How does a protein grip a surface that is partly greasy and partly polar? On the thioredoxin domain-containing protein from Neoptera, this site mixes nonpolar side chains with charged ones and with loops whose backbone can form hydrogen bonds. A binder has to cover the former without leaving polar groups buried and unpaired.

The target: MLKTSKIFGLRGIFSKSVSSTSASAKSFVIKDHYEFDKKVVNSDVPVIVNFHAEWCDPCKILTPLMETLLSDTKDVNLAVIDVDNNYDLVETFEVKAVPAVLAFRNGVVIDKFIGLIDNKVIEELINKLKVKQV

The starting binder, a nanobody: QVQLQESGGGLVQAGGSLRLSCAASRSNISFYDMNWYRQPPGMQRELVATIYTGGITEYADSVKGRFTISRDRARNTVYLQMNSLKPEDTGVYYCNAKRWGGGPSGTEEYWGQGTQVTVSS

Predicted complex (target, then binder):
């Protein structure tokens, strides 16, 4: 399991709907290593991290699928990383191909998938992340 | 380096069926998105079907419901089952293996030599 660096700091901003409820998972575009540490490593909830690129055709299938499957889940966040803008993160997590999905809980990588995974695998991952660890 | 060899093409009457095979060697097909392309006479090569690493499949609109892509990981082989063939399906069919690297220069793509499919009316 890959370890990530930790930076102490303020927690990420929780998005809030103008309606009466905020039931959806938060989705973040990660711009650099500092934002990754803040919003992924130091997150209060598990985070699914989607590594993608504009030149990656299967990424165009996975990204909307992830957004759909996570839209009704408040207990798991989605972080989106463009590999062309985050070479240090690509190297750190050994993302040798795109799309890639990593799952983080308490700053630790729990799962890693390379290539286009289907909705069944994503749903199983979401359920795994919701189960509290003792 | 992946090597790809297509087989199973031939001459068939409209309404008939063919099964194309793409045998891979020197690498495992599980690491690649596997594609079938075709090149009709005098036309550009076009994507027909894809099976992604995780098993999701996609098809061109012109073949949906008639063609099925599948793979046999034990035999390191990808198939294209082509049913209800039309004269418009005539062309050279190519197997393609593609892996999308962590950057654009890391993307790998390999082609077979092609197999001719001819559908007579």
């Amino acid at each position: 399991m890959l370890k990530t660096s930790k930076i102490f700091g303020l927690r990420g901003i929780f998005s809030k709907s103008v309606s009466s409820t905020s039931a959806s998972a938060k989705s973040f575009v990660i711009k650099d290593h500092y934002e990754f540490d803040k919003k992924v490593v130091n997150s209060d909830v598990p985070v699914i991290v989607n590594f993608h690129a504009e030149w990656c055709d299967p990424c165009k299938i996975l990204t909307p699928l992830m957004e759909t499957l996570l839209s009704d889940t408040k207990d798991v966040n989605l972080a989106v990383i463009d590999v062309d803008n985050n070479y240090d993160l690509v190297e750190t997590f050994e993302v040798k191909a795109v799309p890639a999905v990593l799952a983080f809980r308490n700053g630790v990588v729990i799962d890693k998938f390379i290539g286009l995974i289907d909705n069944k695998v994503i749903e199983e991952l979401i359920n795994k992340l919701k189960v509290k660890q003792v | 380096q992946v090597q790809l060899q297509e087989s199973g093409g031939g001459l068939v009457q409209a309404g008939g069926s063919l099964r194309l095979s793409c045998a891979a060697s020197r690498s495992n097909i599980s690491f690649y998105d596997m594609n079938w392309y075709r090149q009709p006479p005098g036309m550009q090569r076009e994507l027909v079907a894809t099976i992604y690493t995780g098993g999701i499949t996609e098809y061109a609109d012109s073949v949906k419901g008639r063609f099925t892509i599948s793979r046999d990981r034990a035999r390191n082989t990808v198939y294209l089952q082509m049913n209800s063939l039309k004269p418009e399906d005539t062309g050279v069919y190519y197997c393609n293996a593609k892996r999308w690297g962590g950057g654009p220069s890391g993307t790998e793509e390999y082609w077979g030599q092609g197999t001719q499919v001819t559908v007579s009316s």

Residues are numbered sequentially along each chain, with no antibody scheme. Every structure and every effect on binding here comes from calculation, not experiment. Mutations are always in the binder, and each design builds on the best so far.

## An acid in CDR2

What happens with aspartate in place of Tyr52? The mutation is computed to be unfavorable. The tyrosine lies against the target's Pro58, Ile61 and Leu116, whereas the variant has no reliable placement. A short, charged side chain probably covers this nonpolar patch poorly.

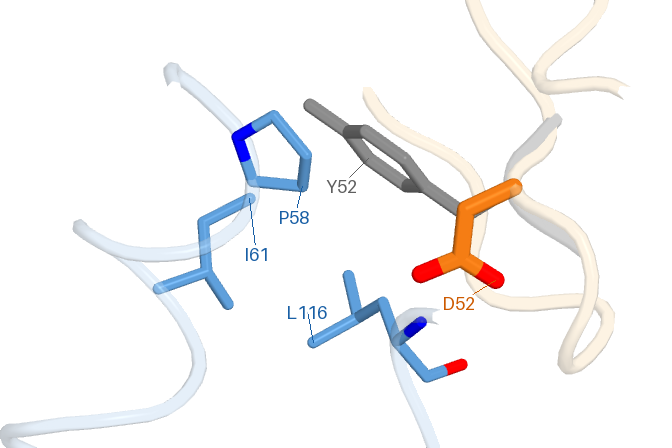
Aspartate at 52, overlaid on the earlier pose near Pro58, Ile61 and Leu116, with the old side chain gray, the new one orange and target residues blue. These views use one predicted model apiece and draw its polar contacts as dashes; the text follows the consensus of the predictions, so the two can differ.

## A ring in CDR3

How about proline in place of Gly102? The calculation favors it, and it is carried forward. Glycine donates a backbone hydrogen bond to the target's Lys96. Proline cannot, but its ring rests against the target's Val83, Val90 and Lys96. That nonpolar contact, perhaps with a stiffer loop, seems to outweigh the lost bond.

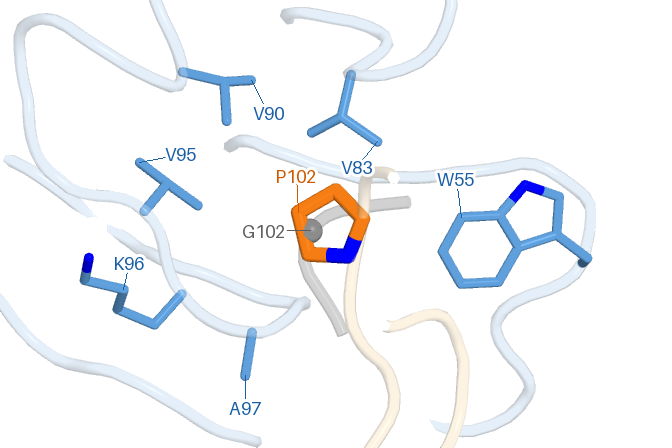
Proline at 102 beside the target's Val83, Val90 and Lys96.

## Positions 33 and 52

Can the binder use phenylalanine in place of Asp33 and valine in place of Tyr52? This is a far poorer predicted binder, with no dependable pose. Asp33 only grazes the target's Pro58. Valine may be too short to cover the tyrosine's patch, though the phenylalanine could also be responsible.

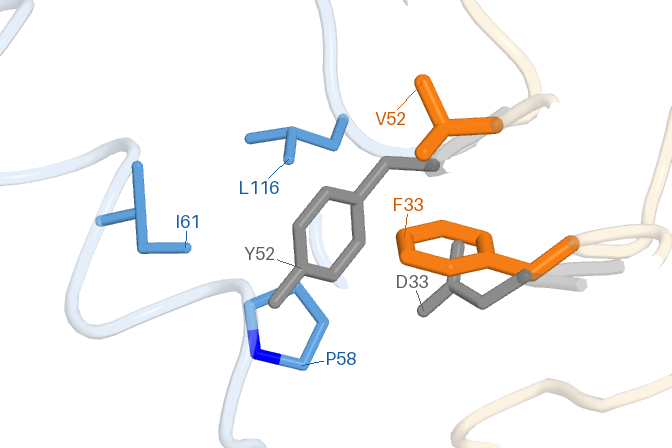
Phenylalanine at 33 and valine at 52, with the target's Pro58, Ile61 and Leu116.

## Positions 52, 53 and 99

What of aspartate in place of Tyr52, phenylalanine in place of Thr53 and glycine in place of Arg99? Together they are predicted to destabilize the complex greatly, leaving its arrangement uncertain. Besides the tyrosine, they remove Thr53's hydrogen bond to the backbone of the target's Leu116 and the arginine that leans on its Ala97.

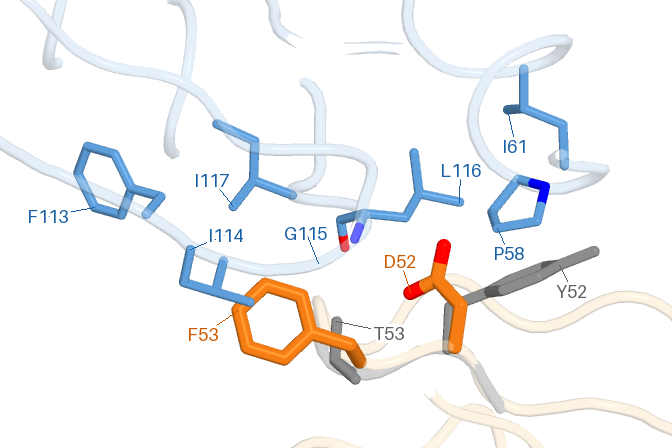
Aspartate at 52 and phenylalanine at 53, overlaid on the earlier pose near the target's Pro58, Ile61 and Leu116.

## Rearranging charges

Suppose we put arginine in place of Ile56, tyrosine in place of Glu58 and glutamate in place of Arg99? The design is far inferior by the score and cannot be placed reliably. Ile56 packs against the target's Leu116 and Asp118, while Glu58 just brushes its Ile61. Arginine might in principle pair with Asp118, but losing the isoleucine's packing or reversing the charge at 99 could cost more.

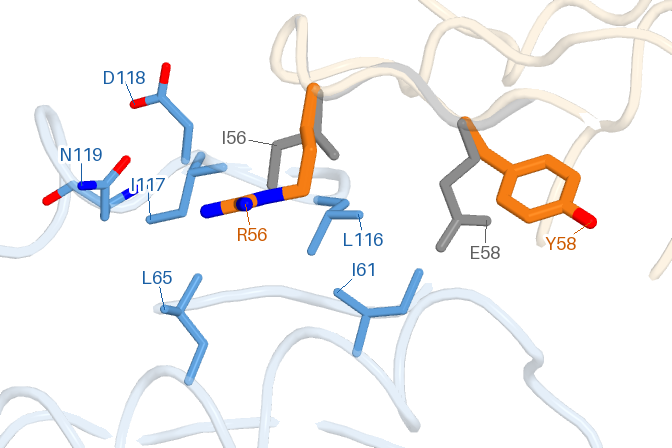
Arginine at 56 and tyrosine at 58, overlaid on the earlier pose near the target's Ile61, Leu116 and Asp118.

## Keeping the chemical class

What if isoleucine stands in place of Tyr52 and lysine in place of Arg99? The calculation strongly disfavors the pair and finds no settled pose. Position 52 stays hydrophobic and 99 stays positive, so shape probably matters against the target's Pro58 patch, its Ala97, or both.

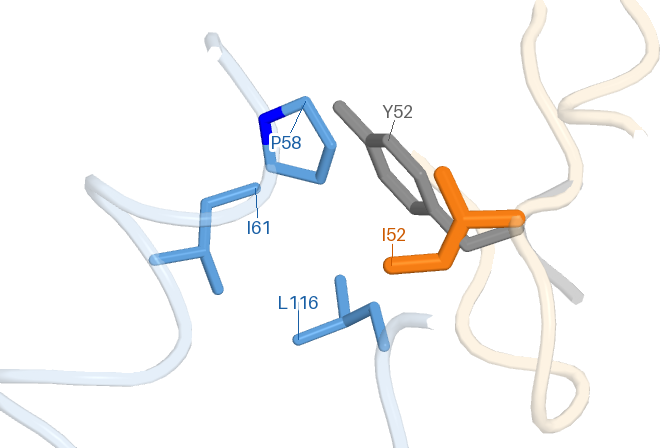
Isoleucine at 52, overlaid on the earlier pose near the target's Pro58, Ile61 and Leu116.

## Across the three loops

Now, what about asparagine in place of Asp33, valine in place of Thr53 and glutamate in place of Trp100? The set is computed to be highly unfavorable, with no credible pose. Trp100 spreads over the target's Trp55, Cys56, Asp57, Pro58 and Val98, and bonds backbone to backbone with Val98. Glutamate would lose that broad face and bring negative charge near Asp57, a plausible though unisolated cause.

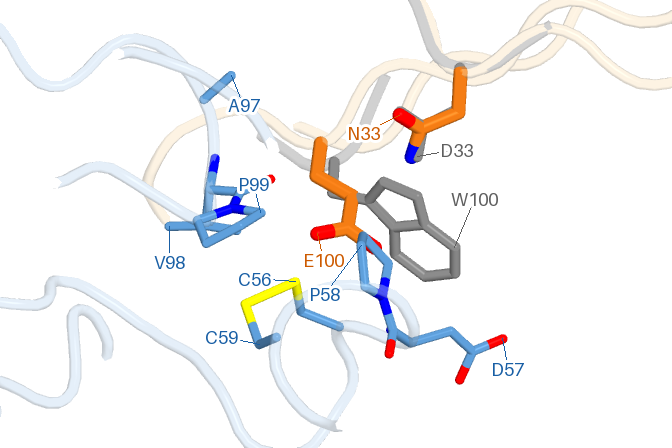
Glutamate at 100 and asparagine at 33, overlaid on the earlier pose near the target's Cys56, Asp57, Pro58 and Val98.

## A side chain at 54

How does histidine in place of Gly54 fare? Here it gives a much poorer predicted binder, without a trustworthy pose. Gly54 shares a backbone hydrogen bond with the target's Leu116. In this version of the loop, an added side chain may disturb that close approach.

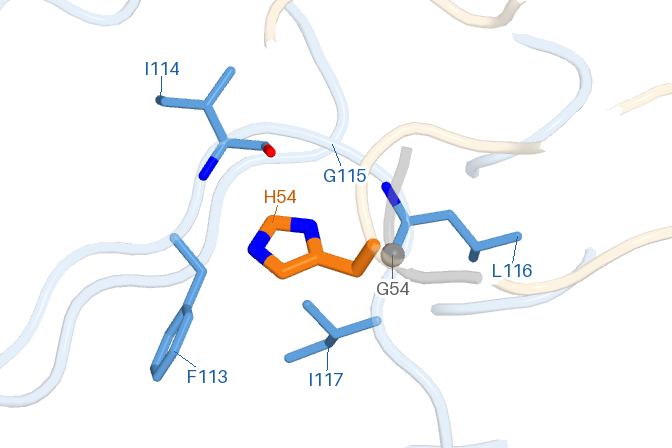
Histidine at 54 beside the target's Phe113 through Ile117.

## Bulk at 101

What does tryptophan in place of Gly101 do? The score is essentially unchanged, and glycine stays. Where glycine skims the target's Trp55, Lys96 and Ala97, tryptophan packs against Lys96. The binder's Phe31 also reaches Lys96, and both it and Thr53 meet the target's Ile114. But Tyr52 leaves the target's Ile61, and Thr53 and Gly54 lose their bonds to its Leu116, so gains and losses appear to cancel.

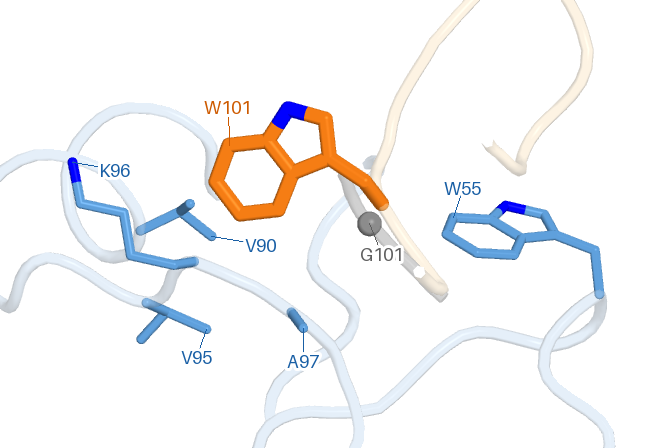
Tryptophan at 101 near the target's Trp55, Lys96 and Ala97.

## Bulk at 55

And tryptophan in place of Gly55? It is predicted to destabilize the complex severely, and no clear pose emerges. This glycine scarcely meets the target's Leu116, so contacts do not explain the result. The loop may need glycine's backbone freedom.

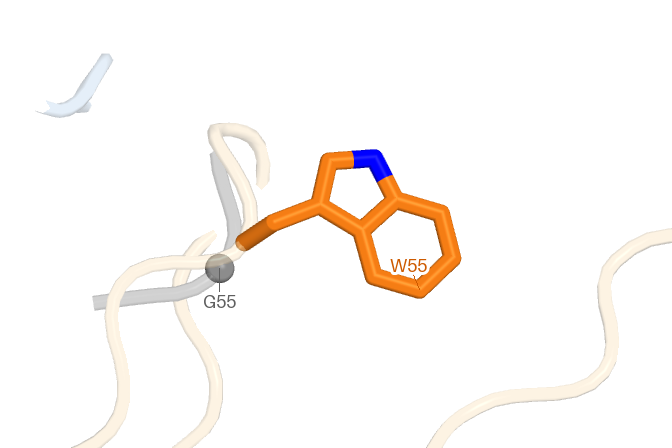
Tryptophan at 55, with no target residue close enough to draw.

## Positions 33 and 53

What follows from asparagine in place of Asp33 and tyrosine in place of Thr53? The pair is heavily disfavored by the calculation, and its placement is uncertain. A large ring may crowd the spot where threonine bonds to the target's Leu116. Yet every design that changes Asp33 has fared badly, so it may matter more than its faint contact suggests.

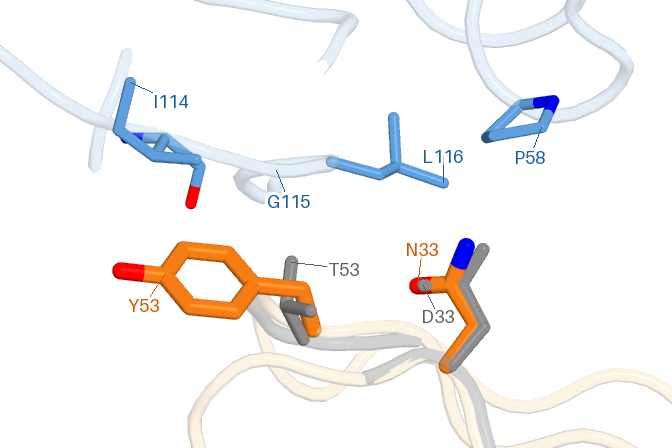
Tyrosine at 53 and asparagine at 33, overlaid on the earlier pose near the target's Pro58, Gly115 and Leu116.

## Positions 53, 100 and 103

How do valine in place of Thr53, tyrosine in place of Trp100 and arginine in place of Gly103 combine? They are superior by the score and become the best design so far. Valine trades threonine's hydrogen bond for packing on the target's Gly115. Tyrosine still covers the target's Trp55 through Pro58, keeps the backbone bond to its Val98, and adds a hydrogen bond to its Asp57. Arginine lightly touches the target's Tyr87, where glycine had no steady contact. No single mutation can claim the gain.

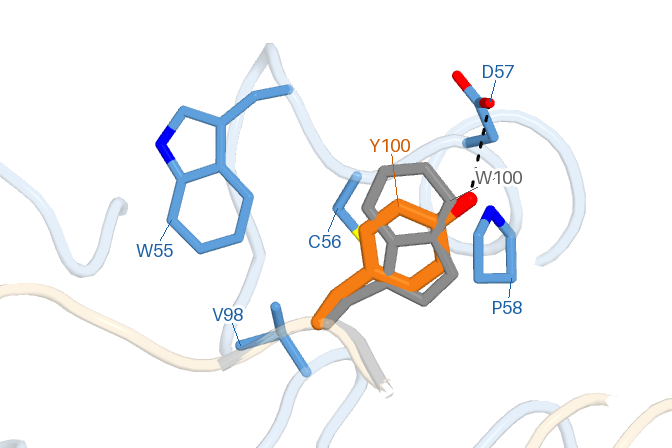
Tyrosine at 100 with the target's Trp55, Cys56, Asp57, Pro58 and Val98.

## Positions 54, 100 and 103

What about isoleucine in place of Gly54, phenylalanine in place of Tyr100 and tyrosine in place of Arg103? The result is a far poorer predicted binder with no assured pose. Phenylalanine lacks the hydroxyl available to the target's Asp57, and branched isoleucine may distort the backbone beside its Leu116. The arginine's contact is slight, but its replacement cannot be excluded as a cause.

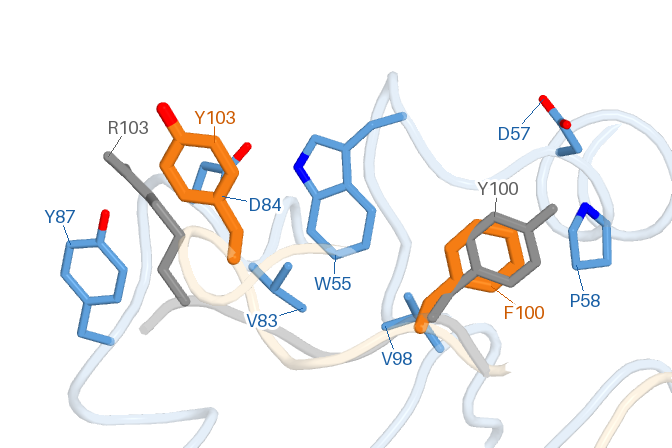
Phenylalanine at 100 and tyrosine at 103, overlaid on the earlier pose near the target's Trp55, Asp57 and Tyr87.

## Positions 54 and 101

What happens with histidine in place of Gly54 and valine in place of Gly101? The pair is predicted to stabilize the complex and is kept. Instead of glycine's bond to the target's Leu116, histidine bonds to the backbone of its Ile114 and packs on its Gly115 and Ile117. Valine only skims the target's Trp55 and Lys96.

Elsewhere, the binder's Ile56 gains the target's Ile117, Pro102 gains Ala97, and Ser105 bonds to Trp55. Meanwhile the binder's Tyr52 leaves Ile61, Val53 leaves Gly115, and Tyr100 loses its bond to Asp57. The same histidine was strongly disfavored earlier, so its effect seems to depend on Val101, the intervening mutations, or both.

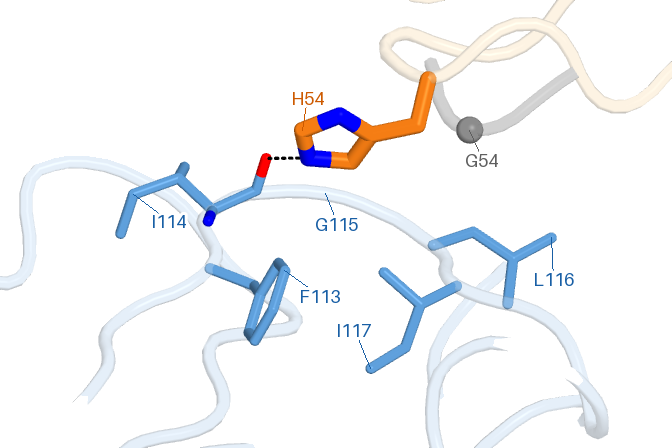
Histidine at 54 beside the target's Ile114, Gly115 and Ile117.

## Positions 52, 56 and 102

What of asparagine in place of Tyr52, methionine in place of Ile56 and valine in place of Pro102? This design is computed to be very unfavorable. Asparagine bonds to the backbone of the target's Leu116 but gives up the ring's packing there and on Pro58. Methionine keeps isoleucine's partners. Valine keeps proline's, adds the target's Val98 and restores the backbone bond to its Lys96. The binder's Ser105 now packs on the target's Trp55 without bonding. Losing the tyrosine is a likely cause, consistent with earlier designs, and the new bonds do not compensate.

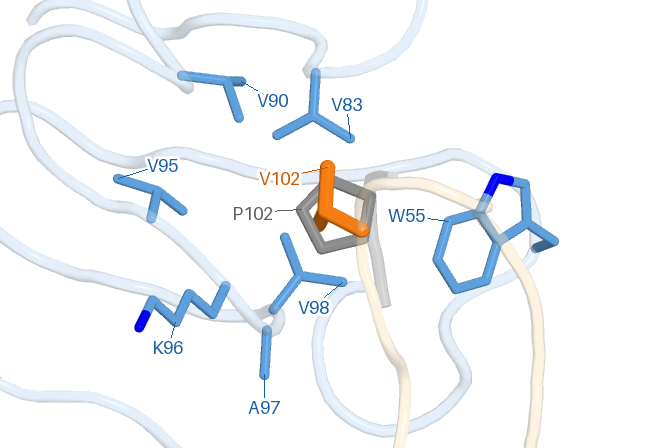
Valine at 102 among the target's Val83, Val90, Lys96, Ala97 and Val98.

## What the target asks for

The best design overall carries Val53, His54, Tyr100, Val101, Pro102 and Arg103. It is a far better predicted binder than the start, with a confidently modelled interface.

Its sequence: QVQLQESGGGLVQAGGSLRLSCAASRSNISFYDMNWYRQPPGMQRELVATIYVHGITEYADSVKGRFTISRDRARNTVYLQMNSLKPEDTGVYYCNAKRYVPRPSGTEEYWGQGTQVTVSS

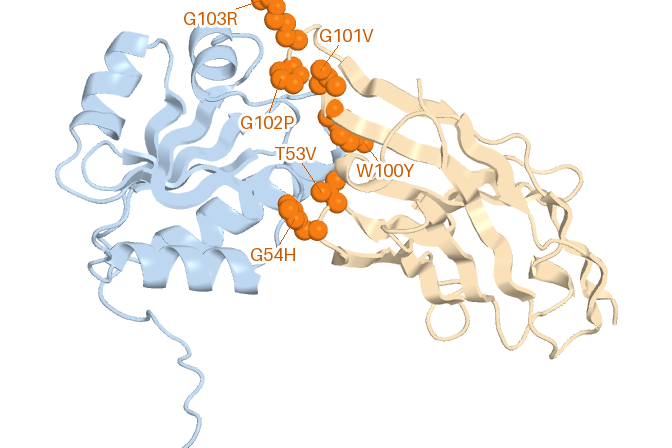
The final complex, with the target pale blue, the binder pale orange and side chains that differ from the start as orange spheres.

In CDR2, the predictions favor tyrosine at 52 over the target's Pro58 and Leu116, and a nonpolar isoleucine at 56 against its Leu116 through Asp118. Histidine at 54 suits the backbone of the target's Ile114, though only alongside other mutations.

In CDR3, they favor tyrosine or tryptophan at 100, covering the target's Trp55 through Pro58 with a backbone bond to its Val98, and compact proline at 102 against its Val83, Val90, Lys96 and Ala97. Arg99 rests on that same Ala97, and Ser105 offers hydrogen bonds to the target's Trp55 and Asp84.

The predictions argue against smaller side chains at 52 and bulk at 55. They also caution against an acid at 100, large rings at 53, and replacing Asp33 or Arg99, although those mutations appear only in combinations.